# Edits to a nanobody against an ACAD9/ACADV-like C-terminal domain

The target is an ACAD9/ACADV-like C-terminal domain-containing protein from a Verrucomicrobiota bacterium.

Target sequence: MPVQGDQLRGHARQLGHLIRRFNFAVNRALITYREPILDMQLVQERIANAAMDLFASTCVLSRLDGEIQFARRNGDAAAPDHSAANLFLRQSFRRIRGFLAGLTNNDDKSVLATADSCLVEPHS

Starting nanobody, numbered sequentially along the chain: DVQLQASGGGSVQAGGSLRLSCVASQNIFSFLLMGWYRQVPGSQRERVALIFFGNIFYAGSVEGRFTISRDNAKNSIYLQMNNLKPEDSAVYYCRAGGRRTYWGQGTQVTVSS

All structures and binding outcomes described here are computed predictions, and none is an experimental measurement.

(1) The L32V/T101H mutant is predicted to bind better than the starting nanobody. In CDR1, Leu32 packs against target Ile47 and Ala48, and the shorter, branched valine keeps these contacts while adding target Gln44. In CDR3, Thr101 only grazes target Gln41, whereas the histidine ring rests against both Gln41 and Gln44. Binder Leu50 also gains contact with target Leu38. Closer packing around the glutamines may explain the gain, although the two edits cannot be separated here. Both are carried forward, and this mutant becomes the template for further edits.

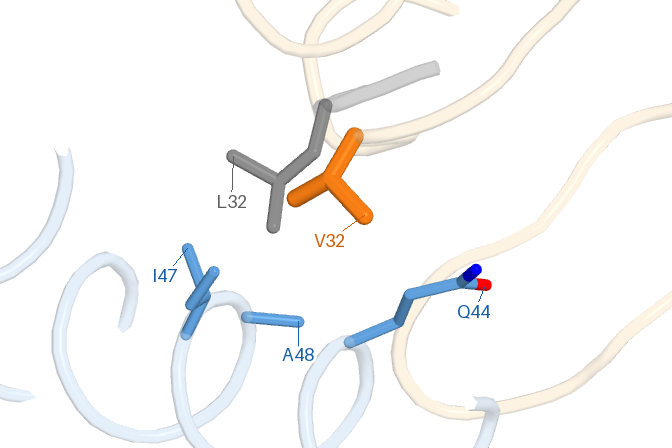
The L32V edit beside target Gln44, Ile47 and Ala48, with the old side chain in gray, the new one in orange and target residues in blue. Dashes in these pictures mark polar contacts in a single prediction; a bond that most other predictions lack is treated as absent in the text.

(2) S30N/G98L is predicted to bind far worse than the template, and the model cannot place it reliably on the target. In the template, CDR1 Ser30 lightly touches target Met52, and CDR3 Gly98 lies just against target Gln44, Glu45 and Ala48. Glycine has no side chain, so a leucine there may crowd the target helix, but a contribution from Asn30 cannot be excluded.

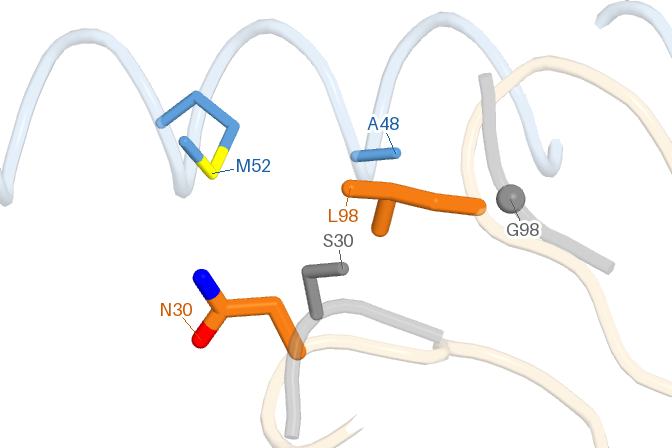
G98L and S30N overlaid on the template's pose, with target Ala48 and Met52.

(3) With F52Y/R99T, predicted binding is far worse and no dependable complex emerges. Phe52 in CDR2 normally sits against target Leu30, Ile37, Leu38 and Gln44, a mostly hydrophobic patch where a tyrosine hydroxyl could be costly to bury. Arg99 in CDR3 packs against target Ala48 and Asn49 and hydrogen-bonds to Asn49, which threonine may be too short to reach. Either edit could account for the loss.

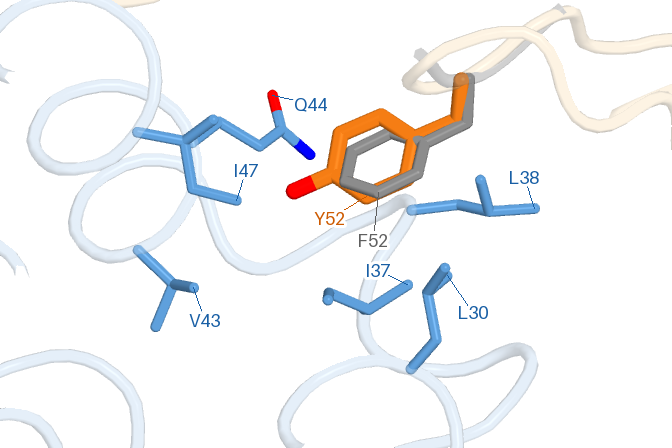
F52Y overlaid on the template's pose, among target Leu30, Ile37, Leu38, Val43, Gln44 and Ile47.

(4) F57I/R99N is also predicted to bind far worse, with no well-defined binding mode. The edits remove the CDR2 ring that covers target Leu38 and shorten the CDR3 side chain that reaches target Asn49. Isoleucine is still hydrophobic and asparagine can still form hydrogen bonds, which suggests that shape or reach matters at one or both positions.

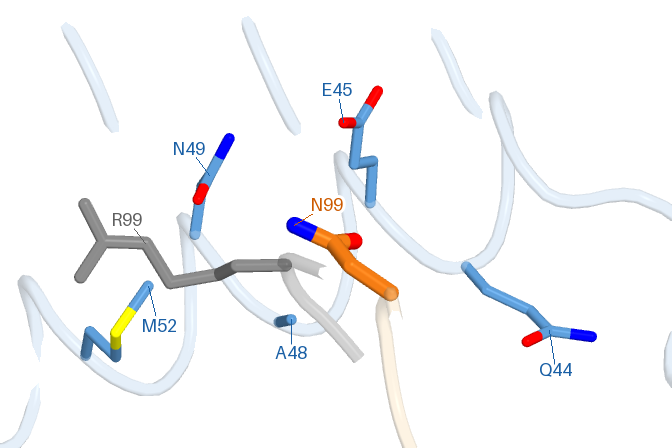
R99N near target Gln44, Glu45, Ala48, Asn49 and Met52.

(5) R99H alone is predicted to bind about as well as the template. Histidine gives up the arginine's packing against target Ala48 and Asn49 but preserves the hydrogen bond to Asn49. That bond therefore seems more important than a long, positively charged side chain. With no gain from the edit, the template keeps Arg99.

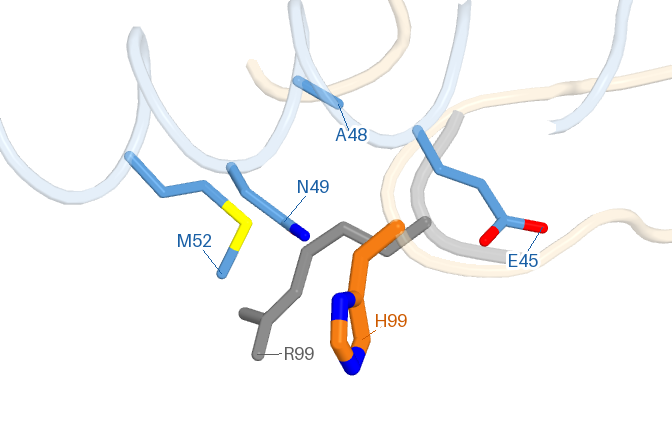
R99H with target Glu45, Ala48, Asn49 and Met52.

(6) The L33N/H101T mutant is predicted to bind worse. Leu33 in CDR1 only brushes target Leu38 and Gln44, while asparagine packs against Leu38 and hydrogen-bonds to Gln44. Thr101, however, makes no stable contact in place of the histidine's packing on target Gln41 and Gln44. CDR2 contacts also shift: Phe52 loses target Gln44, Phe57 moves from target Leu38 to Leu30, Phe53 gains target Ile47, and Asn55 hydrogen-bonds to target Asn27. The new hydrogen bonds apparently do not make up for the lost packing, and neither edit is kept.

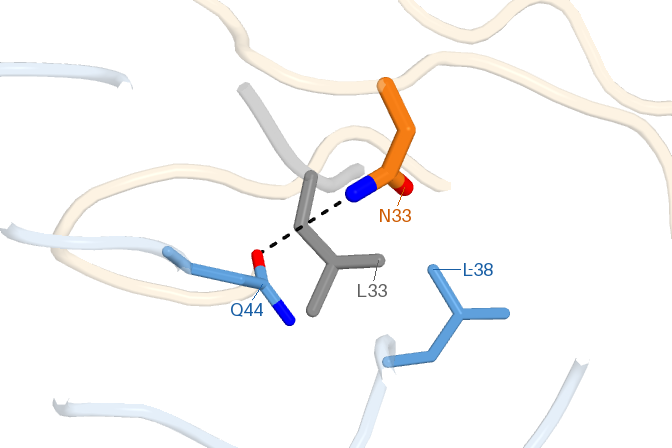
L33N beside target Leu38 and Gln44.

(7) F57N/R99H is predicted to bind far worse, and its position on the target is unresolved. Because R99H alone makes little difference on this template, F57N is the likely cause. A small polar amide is probably a poor substitute for the phenyl ring that covers the hydrophobic side chain of target Leu38.

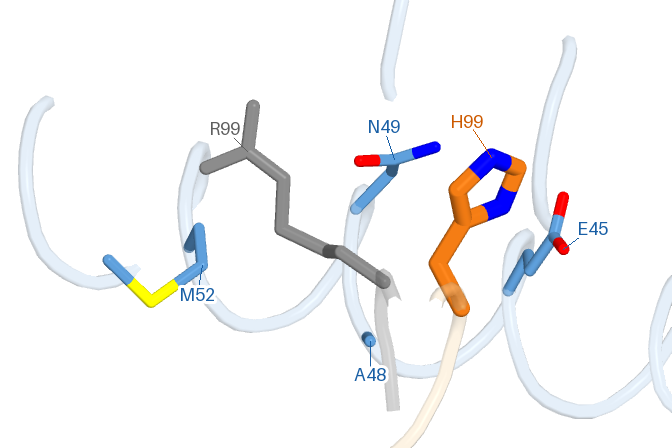
R99H overlaid on the template's pose, with target Glu45, Ala48, Asn49 and Met52.

(8) For R99Y/H101T, the prediction is far worse binding, without a reliable complex. The pair removes both the arginine that hydrogen-bonds to target Asn49 and the histidine that lies on target Gln41 and Gln44. Tyrosine's rigid ring may hold its hydroxyl in the wrong place for Asn49, but this mutant does not separate that effect from the loss of His101.

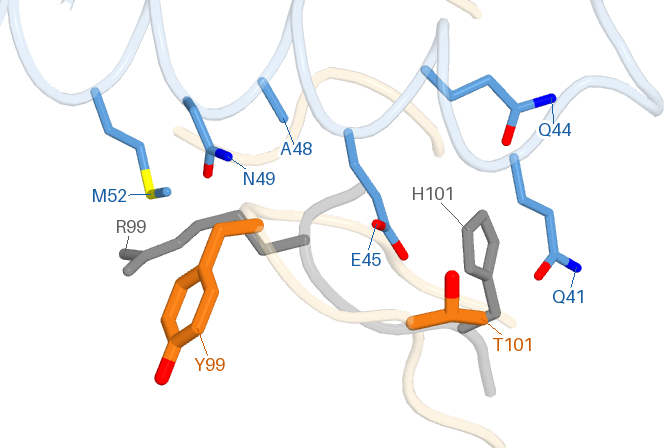
R99Y and H101T with target Gln41, Gln44, Glu45, Ala48, Asn49 and Met52.

(9) L33I/G98D is predicted to bind far worse, and the model settles on no clear arrangement. Isoleucine changes the branching of a residue that lightly touches target Leu38 and Gln44. Aspartate adds both bulk and negative charge where Gly98 approaches target Glu45. The second change looks the more disruptive chemically, though that remains an inference.

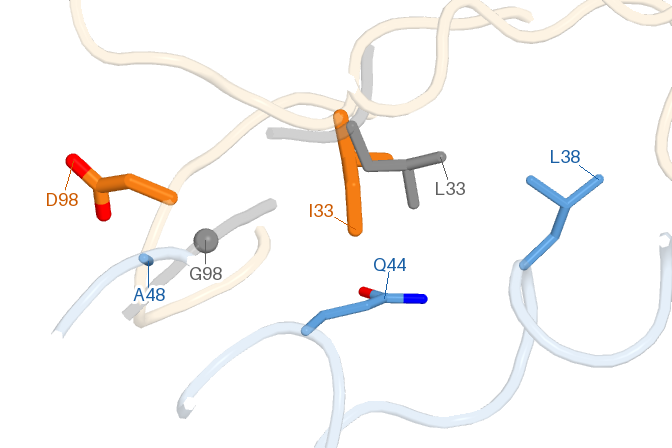
G98D and L33I overlaid on the template's pose, with target Leu38, Gln44 and Ala48.

(10) Predicted binding is far worse for R95N/G98Y, which also lacks a credible binding mode. Arg95 in CDR3 makes only glancing contact with target Leu38, Gln41 and Gln44, and asparagine has less reach toward them. Tyrosine puts a large ring where Gly98 lies close to the target helix. Crowding at position 98 is a plausible cause, but Arg95 may contribute more than its light contacts suggest.

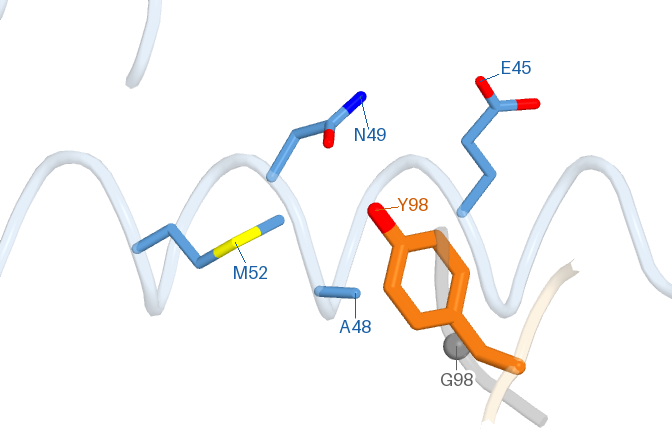
G98Y near target Glu45, Ala48, Asn49 and Met52.

(11) G98F on its own is predicted to bind far worse, with no trustworthy placement on the target. Changing this glycine is therefore sufficient to disrupt the modelled complex. The space beside target Gln44, Glu45 and Ala48 may be too tight for a large side chain, or CDR3 may need a backbone conformation that glycine adopts easily. Either explanation also fits the mutants carrying leucine, aspartate or tyrosine here.

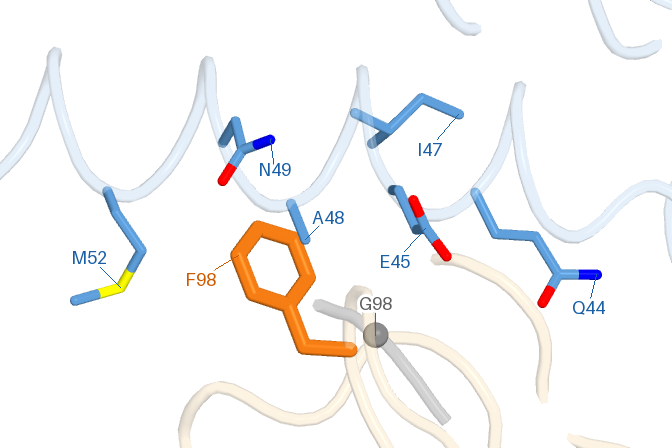
G98F overlaid on the template's pose, with target Gln44, Glu45, Ile47, Ala48, Asn49 and Met52.

(12) The G97S mutant is predicted to bind better. Gly97 in CDR3 has no persistent target contact, and serine adds only a light touch on target Gln44. Elsewhere, binder Phe29 gains target Met52 and binder Phe53 gains target Ile47, while binder Phe52 and His101 lose their packing against Gln44. The serine's own contact seems too small to explain the gain, so it may act by restricting the loop or adjusting how the nanobody sits. G97S joins L32V/T101H in the new template.

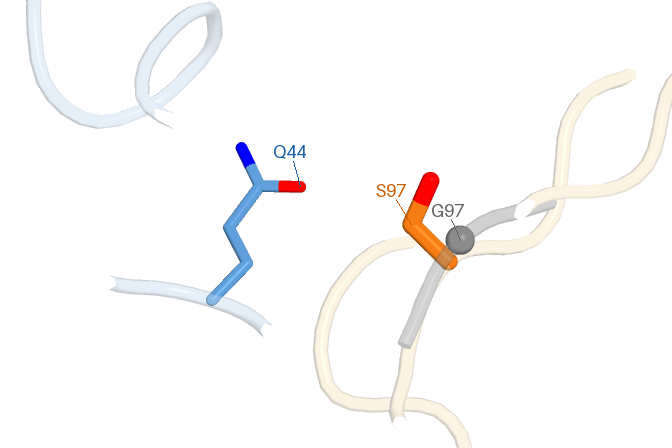
G97S beside target Gln44.

(13) V32L/R99N is predicted to bind far worse than the updated template. Leu32 keeps target Ile47 and Ala48 but loses the valine's contact with Gln44. Asn99 merely skims target Glu45, Ala48, Asn49 and Met52, without the arginine's hydrogen bond to Asn49. In CDR1, Phe29 also loses target Met52 and Phe55, and Ser30 loses Met52. Both edited positions thus give up interactions, and either may contribute to the decline.

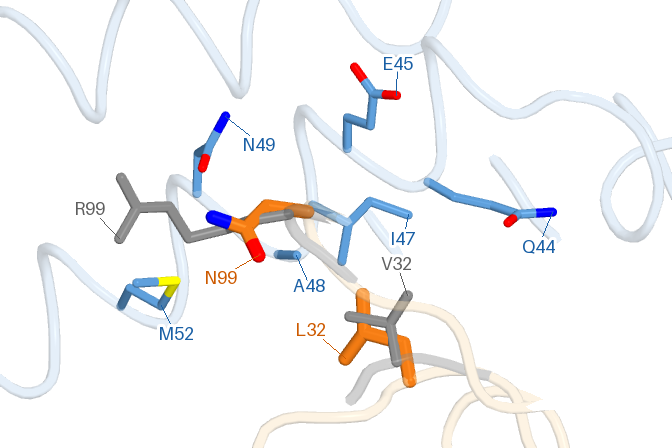
V32L and R99N with target Gln44, Glu45, Ile47, Ala48, Asn49 and Met52.

(14) With V32I/F57M, the nanobody is predicted to bind far worse. Ile32 contacts target Gln44, Ile47 and Ala48, just as valine does. Met57 keeps target Leu38 but loses the contact that Phe57 makes with target Glu35 in this template, and binder Arg95 gains a hydrogen bond to the backbone of Leu38. These modest changes do not explain so large a loss. The extra bulk of isoleucine or the flexibility of methionine could be responsible.

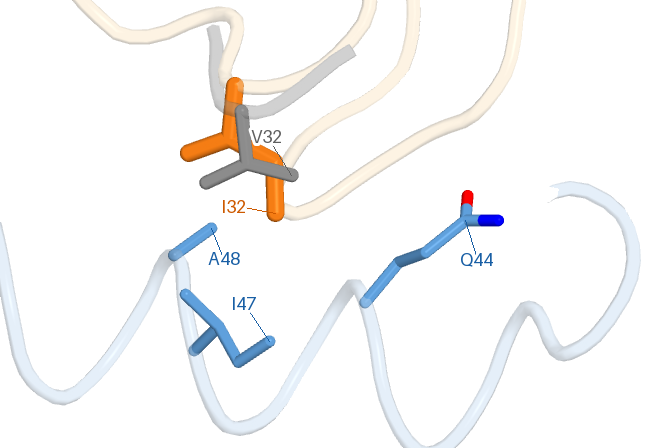
V32I against target Gln44, Ile47 and Ala48.

(15) F52W/G98Y is predicted to bind far worse and yields no reliable complex. Tryptophan enlarges the ring that fits against target Leu30, Ile37 and Leu38, while tyrosine replaces the glycine next to target Ala48. Given the result for G98F, the tyrosine could be enough to cause the loss, so this mutant says little about tryptophan at position 52.

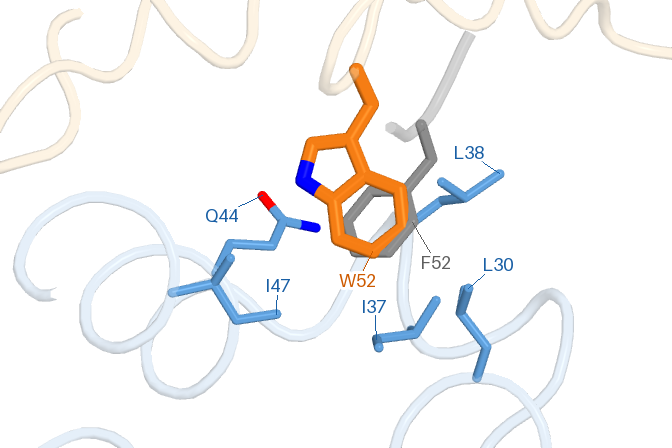
F52W among target Leu30, Ile37, Leu38, Gln44 and Ile47.

(16) The single edit V32L is predicted to bind worse. Leucine again contacts target Ile47 and Ala48 but not Gln44. Binder Phe52 regains Gln44, while binder Phe29 loses target Phe55 and binder Ser30 loses target Met52. This isolates a preference for valine over leucine, perhaps because the smaller residue lets CDR1 sit closer to the helix. The loss is milder than with V32L/R99N, which implies that Asn99 carries a cost of its own.

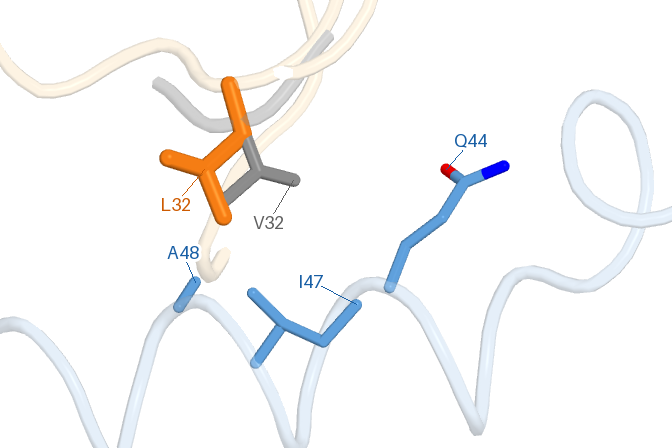
V32L against target Gln44, Ile47 and Ala48.

(17) F29L leaves predicted binding essentially unchanged. Phe29 in CDR1 packs against target Met52 and Phe55, whereas leucine makes no lasting contact, and binder Ser30 loses Met52 as well. These hydrophobic contacts appear to be dispensable. The edit brings no gain and is not carried forward.

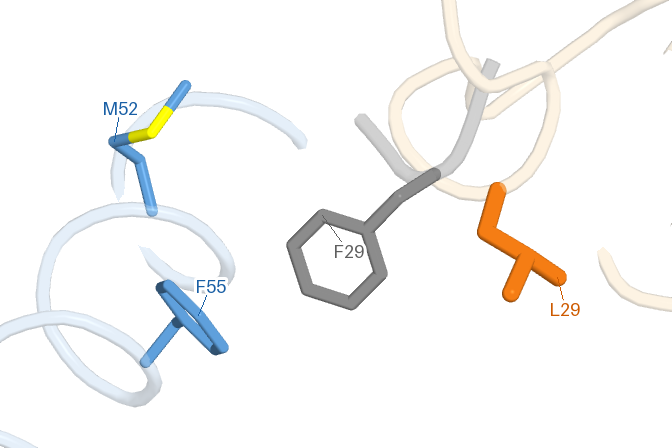
F29L near target Met52 and Phe55.

(18) The F29N/F53L mutant is predicted to bind better. Asn29 makes no stable target contact, so the packing against target Met52 and Phe55 disappears, along with the contact between binder Ser30 and Met52. In CDR2, Leu53 keeps target Ile47 but gives up the phenylalanine's contacts with target Phe22 and Val26. Contacts are only lost, so they do not explain the gain. Smaller side chains may let the rest of the interface settle more easily, but neither edit can be credited alone. Both are kept.

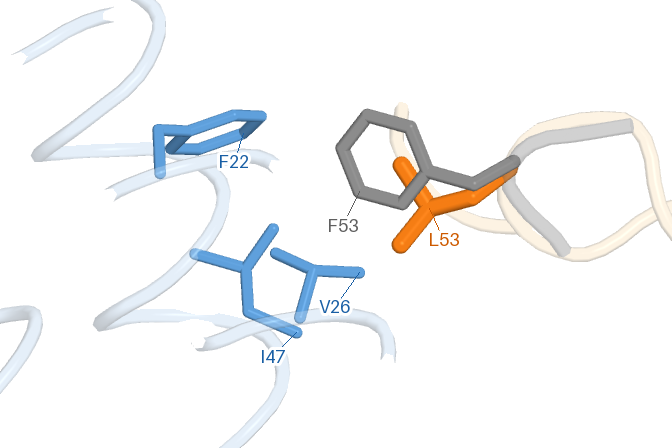
F53L with target Phe22, Val26 and Ile47.

The best design overall carries F29N/L32V/F53L/G97S/T101H. It is predicted to bind far better than the starting nanobody, with moderate confidence in the modelled interface.

Final sequence: DVQLQASGGGSVQAGGSLRLSCVASQNINSFVLMGWYRQVPGSQRERVALIFLGNIFYAGSVEGRFTISRDNAKNSIYLQMNNLKPEDSAVYYCRASGRRHYWGQGTQVTVSS

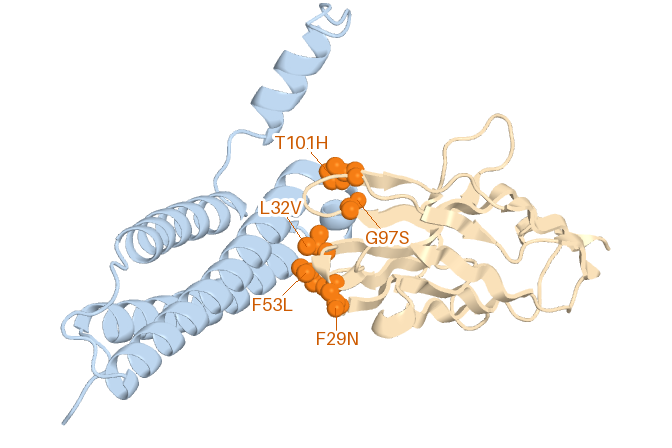
The whole final complex, with the target in pale blue, the nanobody in pale orange and the side chains that differ from the start as orange spheres.

On this helical surface, the predictions favor hydrophobic cover for target Leu38 and its neighbors. Binder Phe52 packs against target Leu30, Ile37 and Leu38, and binder Leu33, Leu50 and Phe57 also lie against Leu38. Beside them, framework Arg47, which no mutant tests, forms salt bridges with target Glu35 and Asp39. Target Ile47 is met by binder Leu53 and Val32, and the compact valine, preferred over leucine, also contacts target Gln44 and Ala48.

In CDR3, the predictions favor polar side chains that can reach their partners. Position 99 appears to need a hydrogen bond to target Asn49, which arginine or histidine can supply. In the final model, binder Arg95 hydrogen-bonds to target Gln44, and binder His101 packs against target Gln41 and Glu45 and hydrogen-bonds to Glu45. Serine is favored over glycine at position 97, while position 98 is best left as glycine.

The predictions argue most clearly against a bulky side chain at binder position 98, a short one at 99 and a small polar one at 57. Replacing Phe52 or His101 also looks risky, although the evidence comes only from paired edits. Large aromatic residues at binder positions 29 and 53, reaching toward target Phe55 and Phe22, appear unnecessary.